# Exploring a minibinder's interface with a bacterial glutaredoxin domain

Target, a bacterial glutaredoxin domain-containing protein: MTLFTKSDCTRCMELKNTFDLKALGIEIEKLDPDNAEALSHLAWHGLVEAARKHLPILVLDDCSSVTNYNEIRNHLAQEAQRTGIACVNLFV

Starting minibinder, 89 residues: SNSEEEEDELDRLIKRYPEYIKEVPKLKEIVERRKGKGADVKIKVGDYEIKMYIKGEKDIDKFFRKLKRMGLDDKNYKEMIEKLIEKLA

Here is the predicted structure of the unmutated complex.
Amino acid sequence: MTLFTKSDCTRCMELKNTFDLKALGIEIEKLDPDNAEALSHLAWHGLVEAARKHLPILVLDDCSSVTNYNEIRNHLAQEAQRTGIACVNLFV
Amino acid sequence: SNSEEEEDELDRLIKRYPEYIKEVPKLKEIVERRKGKGADVKIKVGDYEIKMYIKGEKDIDKFFRKLKRMGLDDKNYKEMIEKLIEKLA
């Protein structure tokens, strides 16, 4: 799975704080102004216009995309449960 | 700030590399026209080589993910994409 992110992204930081994305095997691609690889990969999925309105975006292994934040959280929670990786930061 | 609405980071990224916005539709058209007909693809750029069987959209996603793992510079990355388009055309 791939997670497209950007700088100054509160929701991206919340996902990184809630889930151990590296341990879940989630590839993080940050859309910095010099990241041509992330742009070309984003464009392949047809998500350039979506990324103007919605970030983060999760791309599943079937190449479908999830742009709703709560649905992204649900997919990541299901992946953590499936793999047996505990959520890293659930302290309150 | 007045500049953030006029030129966010994604817009700057697109302006710097407009070729990927123009060329990716060509790749989608080529793959769609193949109607699931697979191809054995071998691409060499410098010392880098990628060999894979490409049948559909999931295989192209795997191609992009393989390229990311190779750690290519911008020049070699661009050449890999161009050669993929040529091989599948």

The site centres on the target's helical residues from A36 to R52, flanked by the L31–N35 loop and by strand residues E27, E29 and C63. The binder meets it with four helices.

All structures and outcomes here come from a structural model, so they are plausible predictions that no measurement has confirmed. Each design adds substitutions to the baseline, the best binder so far, and is compared with it.

## 1. R12E + Y77F

Binder R12 rests against target P33, while binder Y77 touches target E37 and hydrogen-bonds to S40. What does R12E + Y77F do?

Result: Predicted binding is about the same, and the starting design remains the baseline. Both new side chains keep their neighbours, though phenylalanine cannot form the hydrogen bond. The tyrosine hydroxyl therefore seems dispensable.

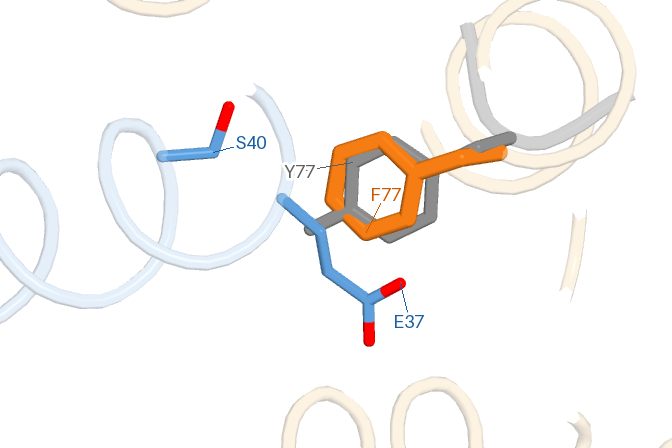
Y77F beside target E37 and S40, with the old side chain gray, the new one orange and target residues blue. The close-ups each come from a single predicted structure, whose polar contacts are dashed; the text follows the consensus of the predictions, so the two can differ.

## 2. L10F + I60Y

Binder L10, in helix 1, meets target A51 and R52, and binder I60, in helix 3, meets target W44. How do the aromatic rings of L10F + I60Y fare?

Result: This is a poorer predicted binder. Binder F10 additionally reaches target L31, L42 and V48. Binder Y60 stays against target W44, but binder E57 loses that contact. Either larger ring may disturb the fit, so touching more of the target need not help.

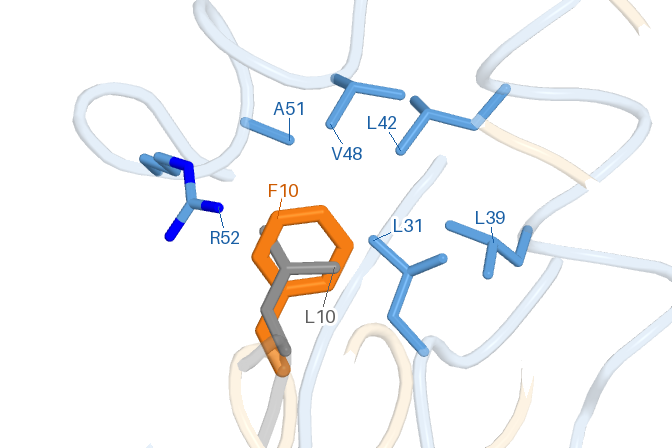
L10F among target L31, L42, V48, A51 and R52.

## 3. K68N + L72M

Binder K68 lies against target E29, and the binder's loop residue L72 grazes target E37. What follows from K68N + L72M?

Result: The design is level with the baseline in predicted binding and is not kept. Binder N68 hydrogen-bonds to target E29 and the E37 backbone, and the backbone of binder M72 bonds to target E37. These bonds may merely replace ones made with water.

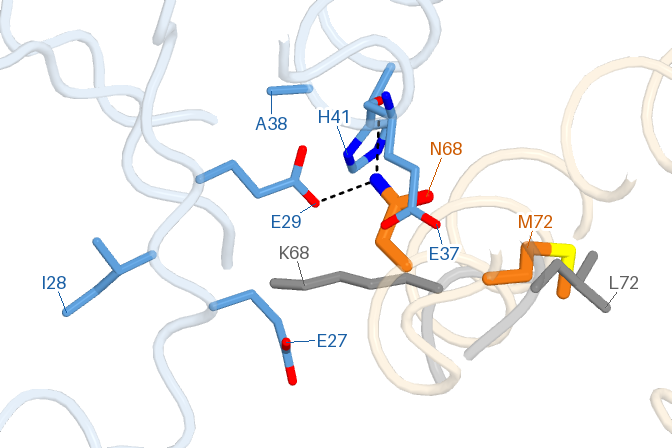
K68N + L72M near target E27, E29, E37 and H41.

## 4. D11A + L13Y

Binder D11 forms a salt bridge with target R52, and binder L13 nestles among target L31, D32, P33, N35 and L39. What happens with D11A + L13Y?

Result: The pair makes a poorer predicted binder. Binder Y13 hydrogen-bonds to the backbone of target D32 and N35, but the salt bridge disappears and binder E9 leaves target S7 and P33. The lost charge pair, the bulkier ring or both could be responsible.

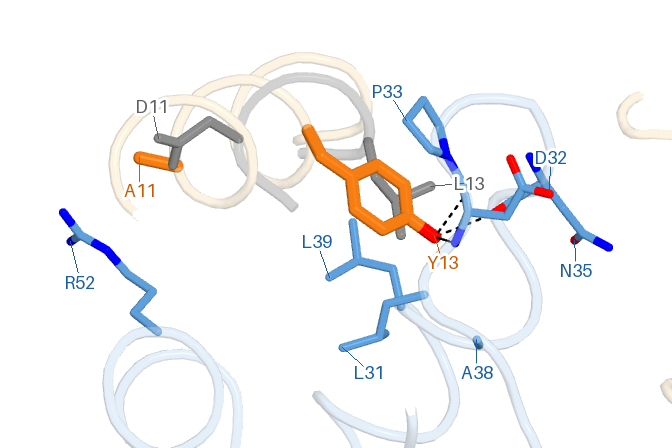
D11A + L13Y with target D32, P33, N35, L39 and R52.

## 5. Y17F + L27A

The binder's loop residue Y17 touches target D34 and A36, and its helix 2 residue L27 leans on target W44. What comes of trimming both with Y17F + L27A?

Result: A far poorer predicted binder emerges. Binder F17 keeps the same neighbours, whereas A27 no longer reaches the target. Binder E57 also loses target W44, and binder D61 sits less snugly against target H45 and C63. Reduced hydrophobic cover on the tryptophan is a likely cause, although the substitutions are not separated.

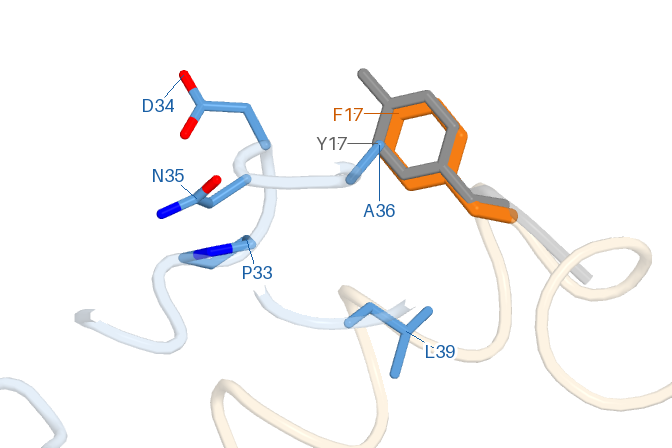
Y17F beside target D34, N35 and A36.

## 6. L10D + R65L

Binder L10 sits against target A51 and R52, while binder R65 contacts target E27. How does L10D + R65L compare?

Result: It is a much poorer predicted binder, and the model cannot place it reliably on the target. Burying a carboxylate where leucine sat is probably costly, and removing a positive charge near target E27 may add to the loss.

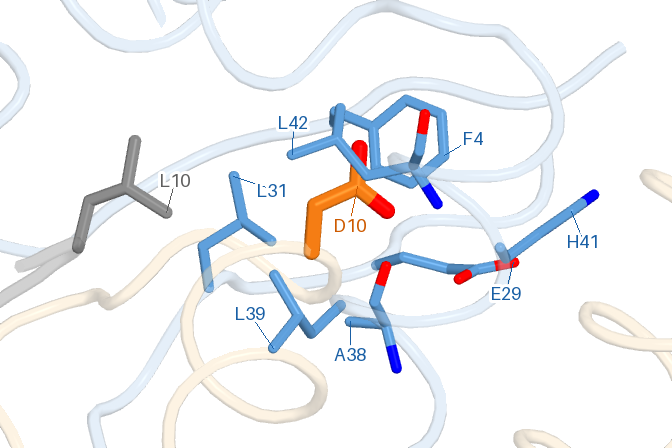
L10D, laid onto the earlier design's pose, with target F4, L31, L39 and L42.

## 7. D61E + Y77F

Binder D61 hydrogen-bonds to target H41 and H45, and binder Y77 to target S40. Does D61E + Y77F change anything?

Result: Predicted binding hardly moves, so the baseline stands. Binder E61 keeps the bonds to the histidines, and binder F77 touches target A36, E37 and S40. The histidines appear to accept a carboxylate on either length of side chain.

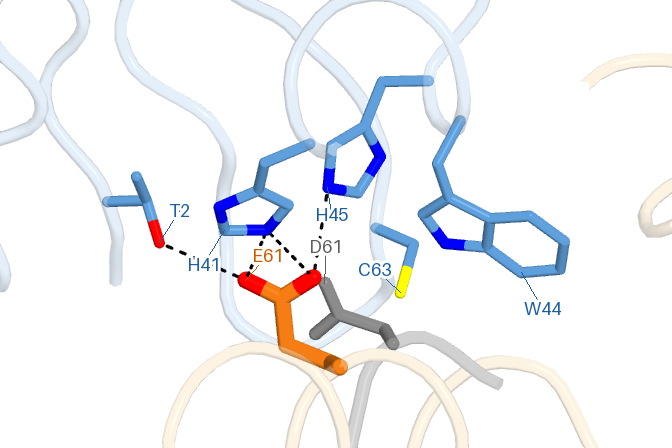
Binder D61E facing target H41, W44, H45 and C63.

## 8. L10E + D61E

Binder L10 offers a nonpolar surface to target A51 and R52, and binder D61 engages target H41 and H45. What is the effect of L10E + D61E?

Result: This design is a far poorer predicted binder, with no dependable bound arrangement. Since D61E is tolerated in design 7, suspicion falls on L10E. As in design 6, an acid seems ill suited to this largely hydrophobic patch, despite the nearby target arginine.

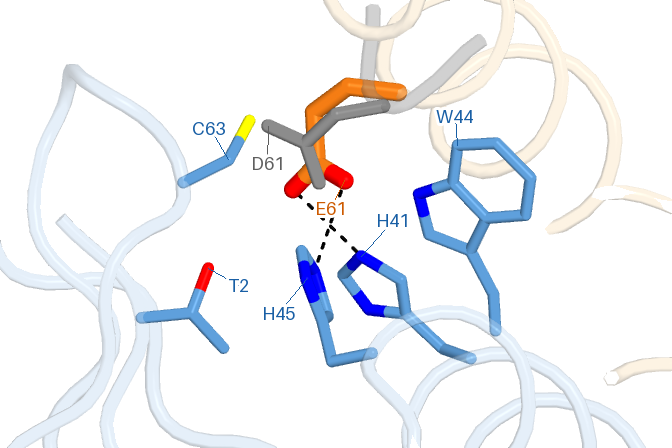
Binder D61E with target H41, W44 and H45.

## 9. Y17D + R69Q

Binder Y17 covers target D34 and A36, and binder R69 makes a salt bridge with target E27. Where does Y17D + R69Q lead?

Result: It gives a much poorer predicted binder. Neither new residue holds a lasting contact, and binder E9 and R12 lose their links to target S7 and P33, respectively. Aspartate may be repelled by target D34, while glutamine gives up a charge pair on this acidic surface.

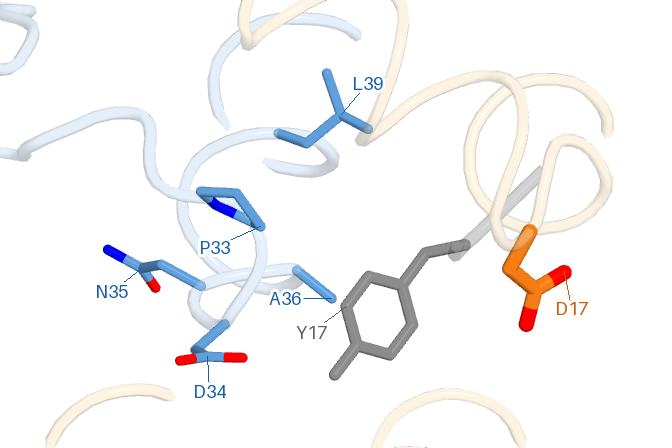
Y17D near target P33, D34 and A36.

## 10. I21L + Y77V

Binder I21, in helix 2, touches target L39 and V48, and binder Y77, in helix 4, touches target E37 and S40. What about I21L + Y77V?

Result: This is a better predicted binder, and both substitutions enter the baseline. Binder L21 retains only target L39, and binder V77 only target E37. Elsewhere, target D34 gains a salt bridge from binder R16 and a hydrogen bond to its backbone from binder Y17. The new shapes may let the binder settle against that loop, but neither substitution can be credited alone.

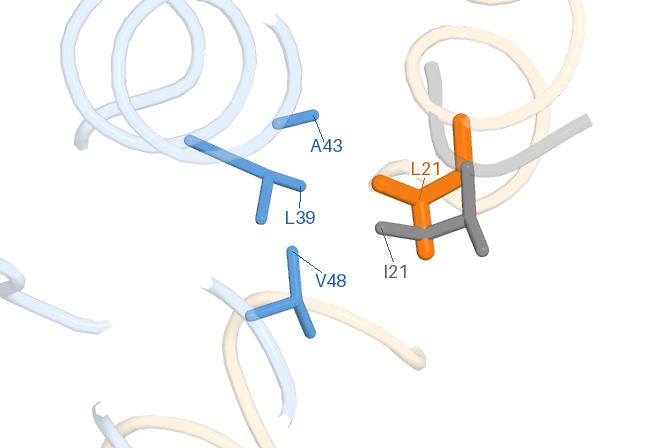
I21L among target L39, A43 and V48.

## 11. Y17R + F64V

Binder Y17 now bonds to the backbone of target D34, while binder F64 lies across target S40, H41 and W44. How does Y17R + F64V perform?

Result: The design is a far poorer predicted binder, and its position on the target is uncertain. Both substitutions remove an aromatic ring, and neither flexible arginine nor short valine is likely to replace that broad contact surface.

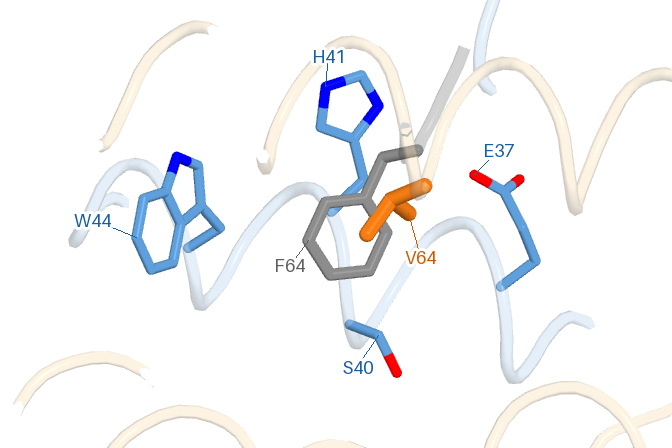
F64V, laid onto the earlier design's pose, with target S40, H41 and W44.

## 12. L21F + F64M

Binder L21 contacts target L39, and binder F64 spans target S40, H41 and W44. What does L21F + F64M bring?

Result: A poorer predicted binder results. Binder F21 trades target L39 for V48, and binder M64 keeps only target H41. Methionine probably covers the target helix less well than a flat ring, though added bulk at binder position 21 could also matter.

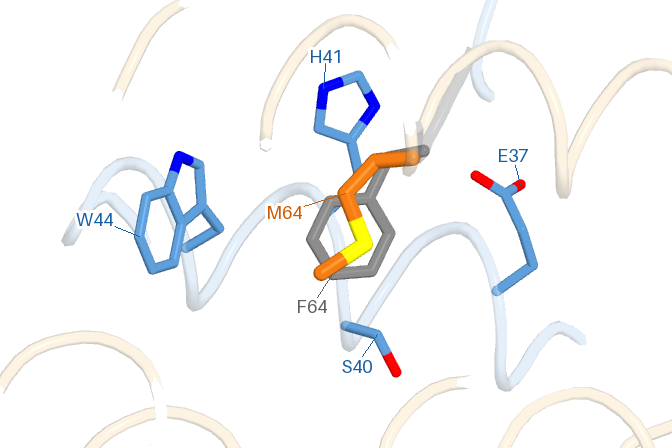
F64M beside target S40, H41 and W44.

## 13. V24E + L27F

Binder V24 fits against target S40, A43 and W44, and binder L27 touches the same tryptophan. How does the interface respond to V24E + L27F?

Result: The outcome is a much poorer predicted binder. Binder F27 still meets target W44, but binder E24 now touches target A43 and G46, and binder K28 loses its contact with the tryptophan and its bond to that backbone. A charge in this snug, mostly nonpolar spot is a plausible cause, as is crowding by the new ring.

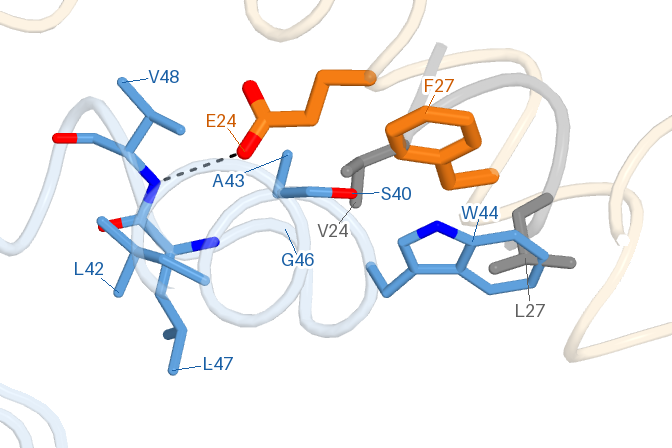
V24E + L27F near target A43, W44 and G46, with the old binder laid onto the new pose.

## 14. D61Y + K68N

Binder D61 bonds to target H41 and H45, while binder K68 touches target E29 and E37. What happens under D61Y + K68N?

Result: Against the baseline, this is a far poorer predicted binder. Binder Y61 lies along target E37, S40, H41 and W44 without the histidine bonds. Binder N68 moves to target A36 and binder L27 leaves target W44, suggesting a shifted binder. Because K68N is tolerated in design 3, D61Y is the likelier cause.

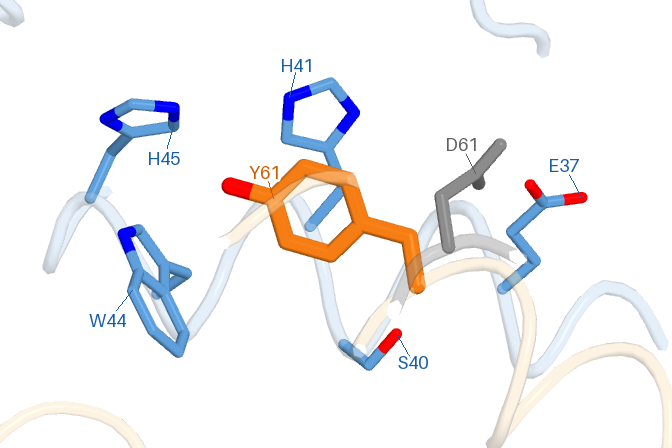
Binder D61Y with target H41, W44 and H45, the old binder laid onto the new pose.

## 15. D11E + Y17L

Binder D11 pairs with target R52, and binder Y17 contacts target D34 and A36. How does D11E + Y17L turn out?

Result: It is a poorer predicted binder. Binder E11 preserves the salt bridge, but binder L17 touches target A36 and L39 and leaves target D34, which also loses its pairing with binder R16. Tyrosine probably suits this loop better than leucine does.

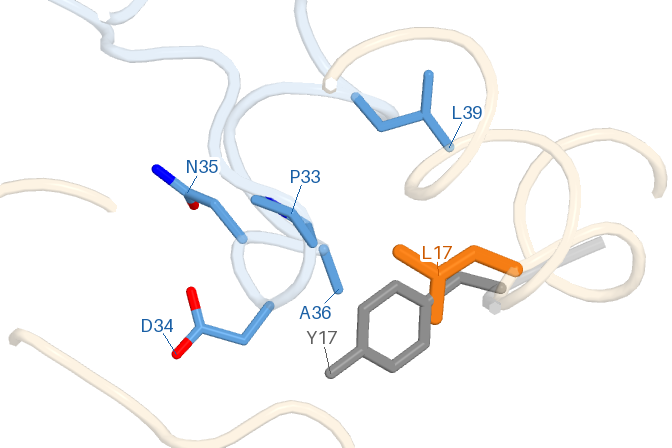
Y17L beside target D34, A36 and L39.

## 16. L10I + R16K

Binder L10 adjoins target A51 and R52, and binder R16 forms a salt bridge with target D34. What difference does L10I + R16K make?

Result: Predicted binding is essentially unchanged, and the baseline stays. Binder I10 adds contacts with target L31 and L55, while binder K16 only skims target P33 and D34. A gain and a loss may cancel, or both may be minor.

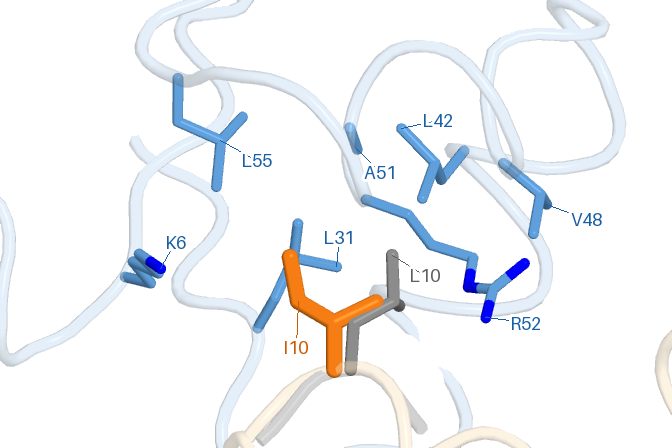
L10I among target L31, A51, R52 and L55.

## 17. Y20H + D74N

Binder Y20, in helix 2, rests on target A36, which binder D74, in helix 4, only brushes. What does Y20H + D74N yield?

Result: The design is a better predicted binder and becomes the baseline. Binder H20 keeps the alanine contact, and binder N74 hydrogen-bonds to the backbone of target D34 and A36, although binder Y17 loses its own bond there. A neutral amide can donate hydrogen bonds and removes a negative charge near target D34 and E37. That may explain the gain, but Y20H could share in it.

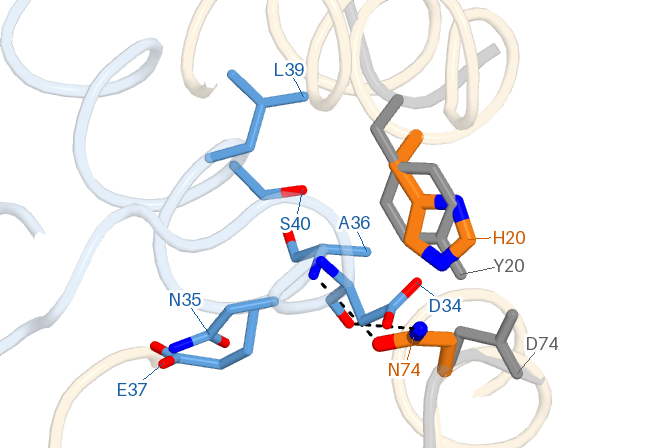
Y20H + D74N with target D34, N35, A36 and E37.

## What this target wants from a binder

The best overall is design 17, which carries Y20H + I21L + D74N + Y77V. It is a far better predicted binder than the starting design, with a confidently modelled interface.

Final sequence: SNSEEEEDELDRLIKRYPEHLKEVPKLKEIVERRKGKGADVKIKVGDYEIKMYIKGEKDIDKFFRKLKRMGLDNKNVKEMIEKLIEKLA

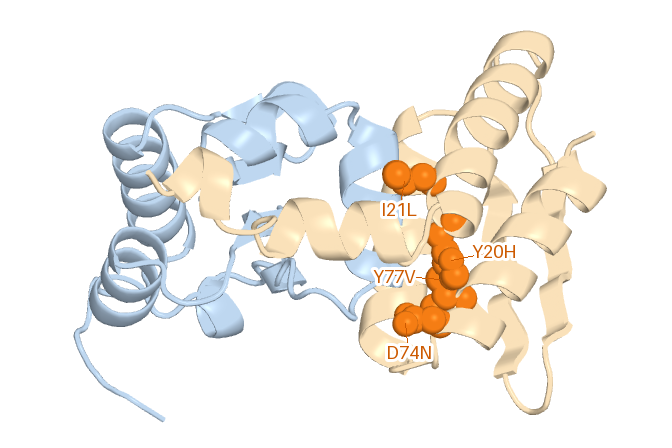
The whole final complex, with the target pale blue, the binder pale orange and side chains that differ from the start as orange spheres.

Because substitutions come in pairs, preferences at single positions are inferences. The predictions favor hydrophobic cover around target W44 from binder V24, L27, I60 and an aromatic F64, alongside a carboxylate at binder position 61 for target H41 and H45. They also favor aliphatic side chains at binder positions 10, 13 and 21, and an acid at position 11 opposite target R52.

Near target D34 to E37, the favored binder combination is Y17, H20, a neutral hydrogen-bond donor at 74 and a compact valine at 77. Binder R16 and R69 supply positive partners for target D34 and E27.

The predictions argue against acids at binder positions 10, 17 and 24, against large rings at 10, 13, 21, 60 and 61, and against shrinking L27 or removing the rings of Y17 and F64.